User: The target is the maintenance system killer protein from Prevotella.

Target sequence: MKQQVKSAIHLKDVQLFLDECQRKRERVWITALTSKGEIHQYDGWLVQSSHWRAGTHDFLNPVSRQIRKVRDVLIFSINGHPVYI

Starting antibody Fv, numbered sequentially along each chain: VH: EVQLQESGPSLVKPSQTLSLTCSVTGDSNGLWRWSWIRKFPGNKLEYMGYIISIENTYYHPSLKSRISITRDTSKNQYYLQLNSVTTEDTATYYCARYTGYYWGQGTSVTVSS VL: DIVLTQSPATLSVTPGDSVSLSCRASQSVSDFLHWYQQKSHESPRLLIKYTSELASGIPSRFSGSGSGTDFTLSINSVETEDFGMYFCQQDKKEPYTFGGGTKLEIK

This is the structural model for those sequences.
Amino acid sequence: MKQQVKSAIHLKDVQLFLDECQRKRERVWITALTSKGEIHQYDGWLVQSSHWRAGTHDFLNPVSRQIRKVRDVLIFSINGHPVYI
Amino acid sequence: EVQLQESGPSLVKPSQTLSLTCSVTGDSNGLWRWSWIRKFPGNKLEYMGYIISIENTYYHPSLKSRISITRDTSKNQYYLQLNSVTTEDTATYYCARYTGYYWGQGTSVTVSS
Amino acid sequence: DIVLTQSPATLSVTPGDSVSLSCRASQSVSDFLHWYQQKSHESPRLLIKYTSELASGIPSRFSGSGSGTDFTLSINSVETEDFGMYFCQQDKKEPYTFGGGTKLEIK
């Protein structure tokens, strides 16, 4: 088997994917920066809502029911793929 | 439109490795979870596992010692290997895009000597 | 593992009847319960996701209800094309599991 290499994904495609994940209620694995510059991991969260004009998505932890707003431009990894702008 | 097609042998001998390929068209980003599910004689379904990326896979615990799910992003293909098969692995094998909106046609695999 | 128990194993009905199919989970799956239809020689088809959300392209005679451990798929006025197998599936907790199925057949 060939060695697999992760490819980076453009933020625009991340945004489209997140919108479809919301419609499909698909869980996602993302890593993003907070406003304080801390790295947060959202492992297996649902996409609760999409805010196209604000450039954010709200993510729902299906176990704790916690909801977090994440700025799309601060997402740097999704489903194991680095994000670029 | 997303389309999935399974391919591989229809007959495998006991103790051998079953190797199946799922070929996908119509999905270019590679971000979805891709699943393998099998249906036994008698209409029992088993969720075998999924892959998101090379480092993010899930396997059913009863299969963990002998299953491998891998991908080739450049070919948009997903692979199932099941080692050390027995007649109890005789089933129809499906690949599917999670959450189950798109399924392949299924491929029937018989394990017998 | 979360065991999903479907009942009855077989339902024999005349087209036009309304029916309900049961799926009971051995522990709570919240609303992470999905329903599939599988006709002979076809792949499974998603009918209902997350307990009650009708999947795209599925006729409105199908509906889902329940929560936690007790779930129902309802078919209002069964049509001849509805005969086949019905499976519930949970994805609240790994391993994801399916019910044993209910066969809907013509009387």

Expert: All structures and binding outcomes here are predictions, not experimental measurements.

User: What does VH Y50F/N56S do?

Expert: This variant is predicted to bind more weakly than the starting design. Both original CDR-H2 residues graze target W29. The changes remove a hydroxyl and shorten a polar side chain, but the variant's placement is too uncertain to show which matters.

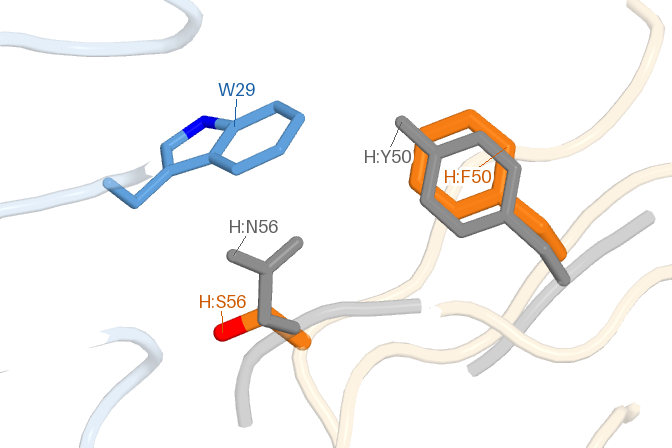
VH Y50F/N56S beside W29, with old side chains gray, new ones orange and target residues blue. Dashes in these pictures mark polar contacts in a single prediction; the description keeps to bonds found in a majority of the models.

User: And VH L31D/Y98H?

Expert: Expect a much weaker binder, with no reliable pose. VH L31 in CDR-H1 originally nestles against target I9, F17 and H81, while VH Y98 only brushes target E26. Putting a charge on that largely hydrophobic patch is the likelier problem.

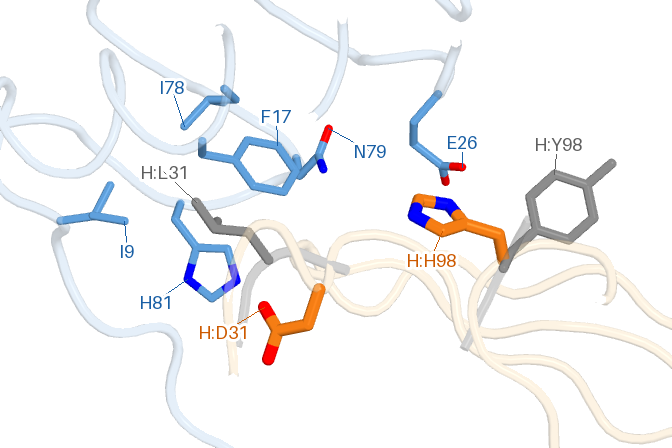
VH L31D/Y98H overlaid on the earlier pose, near I9, F17, E26 and H81.

User: What about VH I54E/T99P with VL K92L?

Expert: It is predicted to bind more tightly and becomes the best design so far. In CDR-L3, VL K92 hardly reaches target R27, whereas leucine makes a backbone hydrogen bond to it and rests against target P62 and V63. VH P99 trades a hydrogen bond to target E26 for packing, and VH E54 touches target Q4 more lightly than isoleucine does. The new hydrophobic contact may help, though no change is isolated.

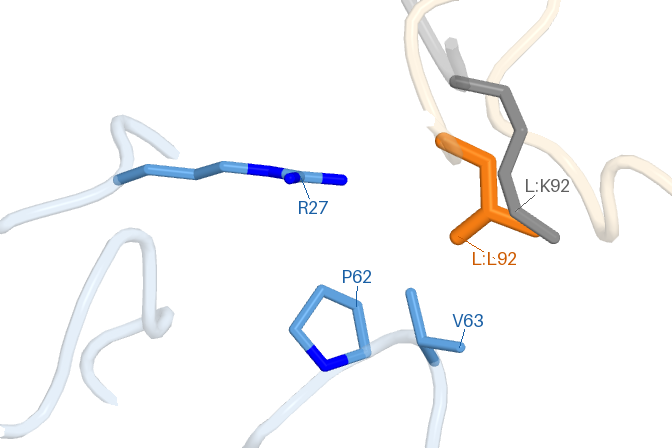
VL K92L beside target R27, P62 and V63.

User: How does VH S53L with VL D91E compare?

Expert: It is expected to be a weaker binder. VH L53 turns serine's faint contacts with target K6 and G80 into packing, and VL E91 keeps the backbone hydrogen bond to target R27. VL K93 loses contact with target V63, but the contacts offer no clear explanation.

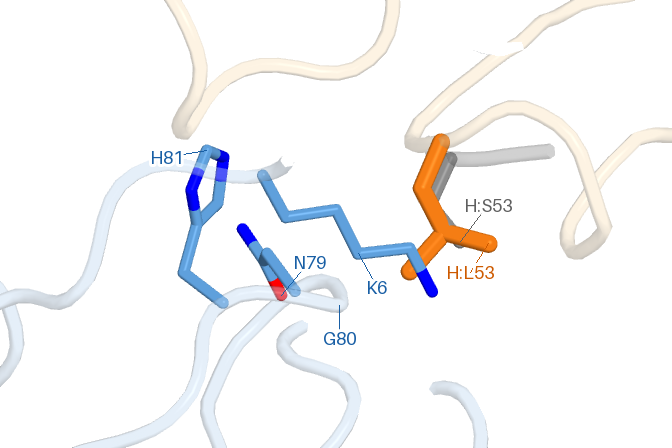
VH S53L beside target K6, N79 and G80.

User: What happens with VH L31D and VL D31Y?

Expert: Predicted binding is far weaker, and the pose is uncertain. Aspartate again replaces the hydrophobic VH leucine, while tyrosine removes the charge behind VL D31's salt bridge to target R25. Either could be costly.

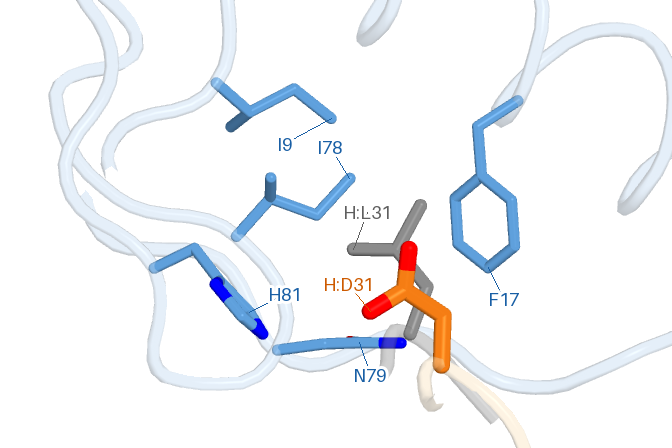
VH L31D overlaid on the earlier pose, near target I9, F17 and H81.

User: And VH Y50I/S53W?

Expert: The variant is predicted to bind more weakly. VH Y50 lies against target W29 in the best design so far, and isoleucine loses that contact. VH W53 reaches target K6, W29, N79 and G80, yet its added bulk apparently does not compensate.

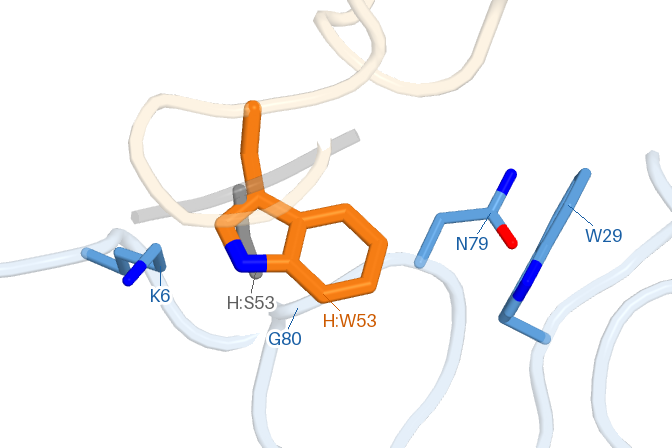
VH S53W among target K6, W29, N79 and G80.

User: What about VH R33E with VL D91S/L92Y?

Expert: This is expected to be a much weaker binder, without a dependable pose. VH R33 sits against target W29 and, in some models, forms a salt bridge with target E26, which glutamate could repel. The VL changes also alter both residues whose backbones bond to target R27.

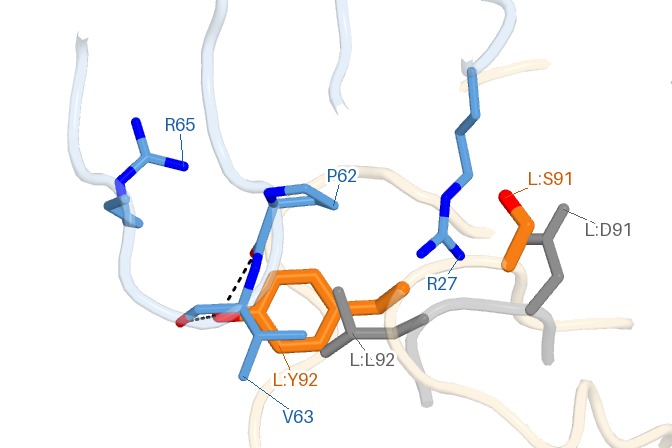
VL D91S/L92Y near target R27, P62 and V63.

User: How does VL D31L/L92T fare?

Expert: It is predicted to bind far more weakly, and its placement is unclear. Leucine cannot keep VL D31's salt bridge to target R25, and threonine offers less hydrophobic surface to target P62 and V63. Both losses may contribute.

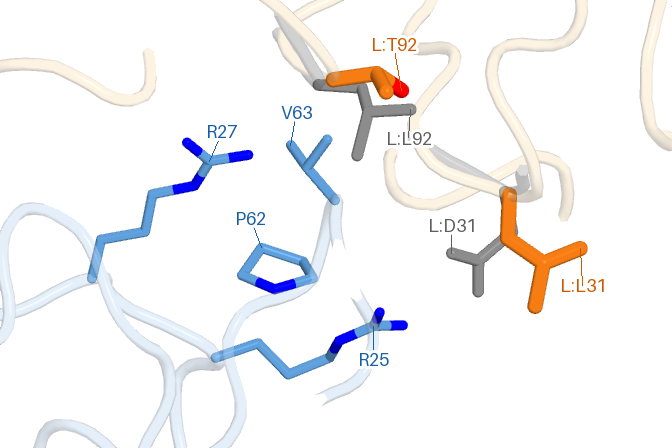
VL D31L/L92T overlaid on the earlier pose, near target R25, P62 and V63.

User: And VL F32D/L92F?

Expert: A much weaker binder is expected, with no trustworthy pose. VL F32 in CDR-L1 covers target L46 and P62, a nonpolar surface poorly suited to aspartate. The larger ring at VL 92 might also fit less well than leucine.

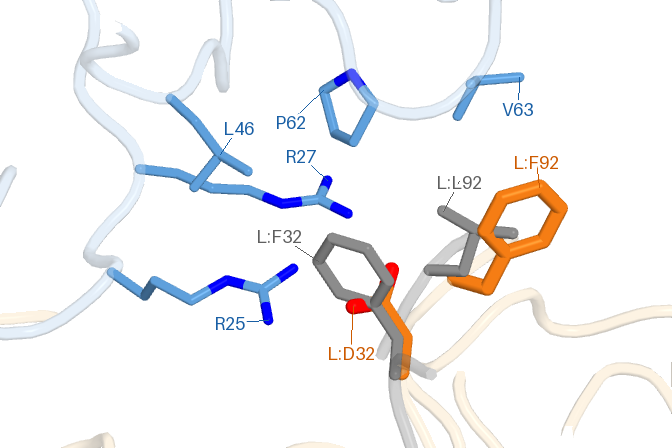
VL F32D/L92F overlaid on the earlier pose, near target L46, P62 and V63.

User: What does VH G30S with VL S30D do?

Expert: It is expected to be a stronger binder and becomes the best design so far. VL S30 has no lasting target contact, whereas aspartate forms a salt bridge with target R65. VH S30 hydrogen-bonds to target H81, replacing glycine's backbone bond, and VH R33 pairs with target E26. The added charge pairing plausibly helps, though the changes' shares are unknown.

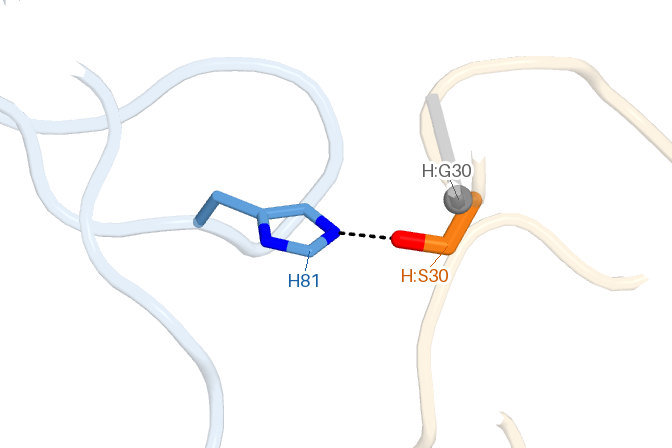
VH G30S beside target H81.

User: What about VH L31S/S53G?

Expert: The prediction is weaker binding. VH S31 hydrogen-bonds to target H81 but gives up leucine's contacts with target I9 and F17, while VH G53 loses a light touch on target K6. The pose shifts, separating VH W32 from target F17 and E20. Together with the aspartate variants, this suggests that VH 31 needs a hydrophobic side chain.

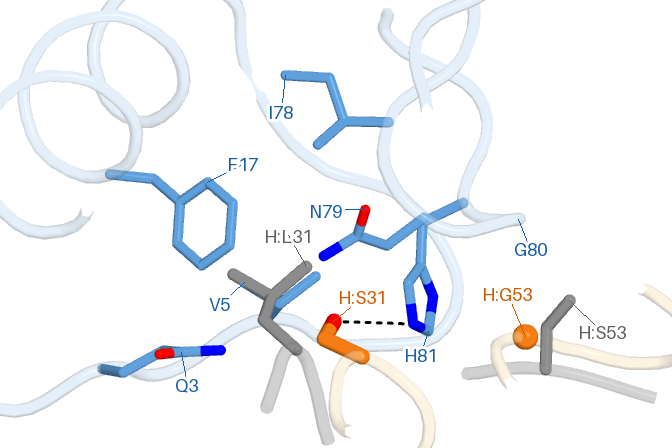
VH L31S/S53G near target F17, N79, G80 and H81.

User: And VH N29I/I52V?

Expert: This variant is predicted to bind more tightly, making it the best design so far. Neither residue at VH 29 holds a target contact, and the smaller VH V52 still meets target W29 and N79. Nearby, VH E54 settles against target Q4 and VH N56 against target W29, while VH S30 now bonds to target H81 through backbone. The benefit may be indirect, through how the loops sit.

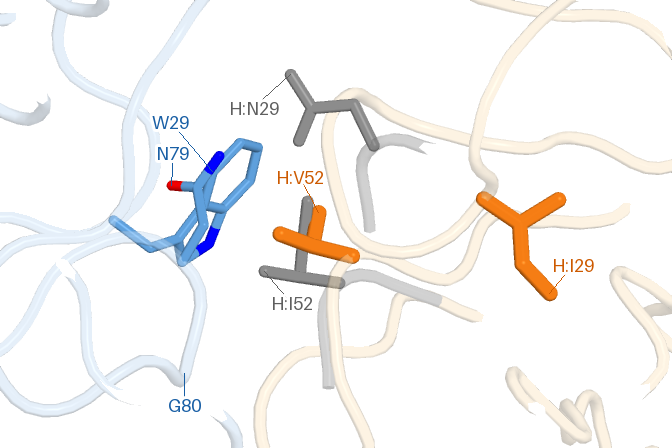
VH N29I/I52V with target W29, N79 and G80.

User: How about VH W32F/V52Y?

Expert: It is expected to be a far weaker binder and has no convincing pose. VH W32 spans target F17, E20, C21 and E26, which a smaller ring may cover poorly. Tyrosine could also crowd valine's place beside target W29 and N79.

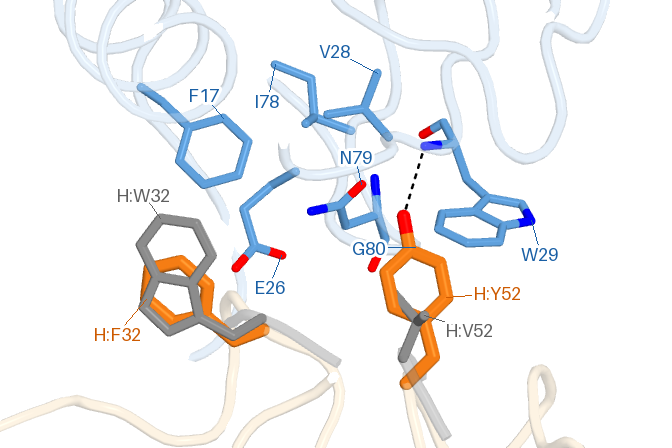
VH W32F/V52Y near target F17, E26, W29 and N79.

User: What happens with VH N56E/R97Y and VL Y96F?

Expert: It is predicted to bind more weakly. In CDR-H3, VH Y97 replaces a like-charge approach to target K24 with a hydrogen bond. However, VH E56, still against target W29, brings negative charge near target D43, and VL F96 loses a faint contact with target R27. The new repulsion may outweigh the relief.

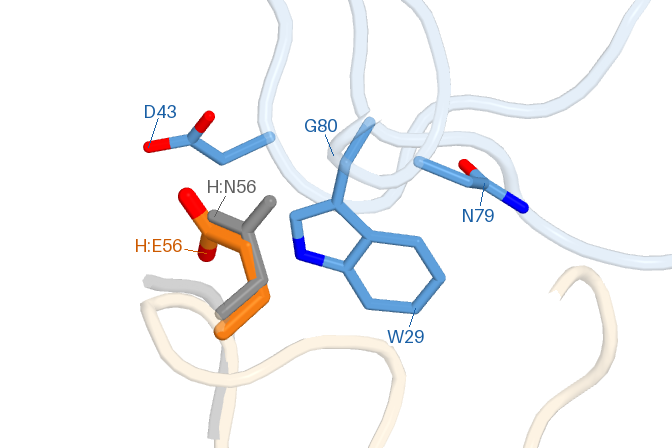
VH N56E near target W29 and D43.

User: And VH E54W/P99N with VL Y50D?

Expert: A weaker binder is expected. VH W54 contacts target M1, giving up glutamate's packing with target Q4 and salt bridge to target K6. VH N99 loses proline's close fit against target K24 and E26. VL D50 gains a salt bridge to target R25 but drops tyrosine's hydrogen bond to its backbone. The losses seem to dominate.

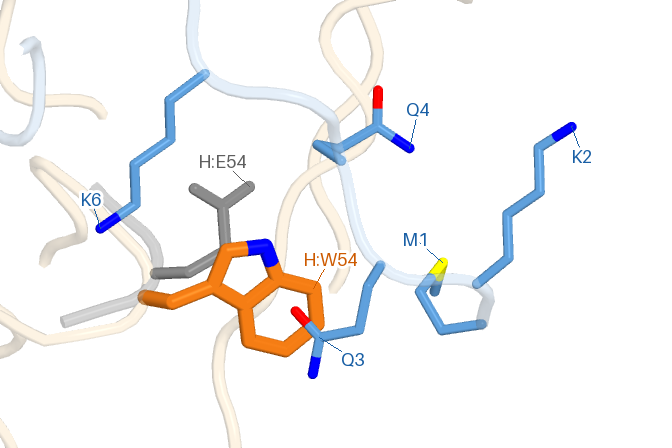
VH E54W near target M1, Q4 and K6.

User: Which design is best overall?

Expert: The one carrying VH N29I/G30S/I52V/I54E/T99P and VL S30D/K92L. It has a confidently modelled interface and is predicted to bind much more tightly than the start.

Final sequences: VH: EVQLQESGPSLVKPSQTLSLTCSVTGDSISLWRWSWIRKFPGNKLEYMGYIVSEENTYYHPSLKSRISITRDTSKNQYYLQLNSVTTEDTATYYCARYPGYYWGQGTSVTVSS VL: DIVLTQSPATLSVTPGDSVSLSCRASQSVDDFLHWYQQKSHESPRLLIKYTSELASGIPSRFSGSGSGTDFTLSINSVETEDFGMYFCQQDLKEPYTFGGGTKLEIK

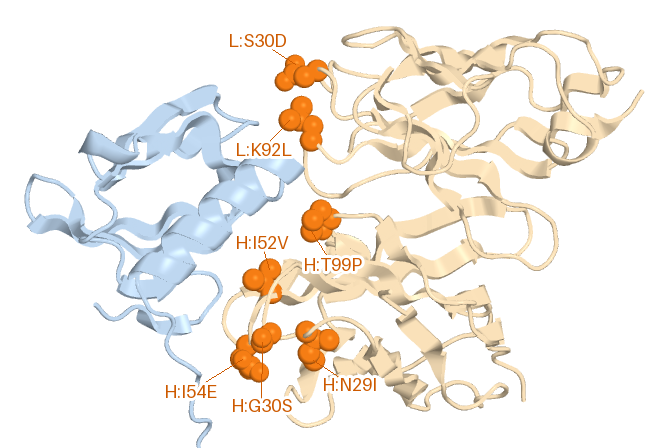
The final complex, with the target pale blue, the binder pale orange and changed side chains as orange spheres.

User: What does this target want from a binder?

Expert: The predictions favor hydrophobic contacts supported by complementary charges, although every variant combines changes, so individual preferences are inferred. VH L31 and W32 cover the area around target F17, aromatic VH Y50 and compact VH V52 meet target W29, and VH P99 fits against target K24 and E26. VL F32 and L92 supply nonpolar surface around target P62.

Acidic side chains suit VL 30, VL 31 and VH 54 and 55, facing target R65, R25 and K6 respectively, while VH R33 complements target E26. The predictions favor keeping serine at VH 53 and avoiding polar replacements at VH 31 or VL 32, a large ring at VH 52, and negative charge near target E26 or D43.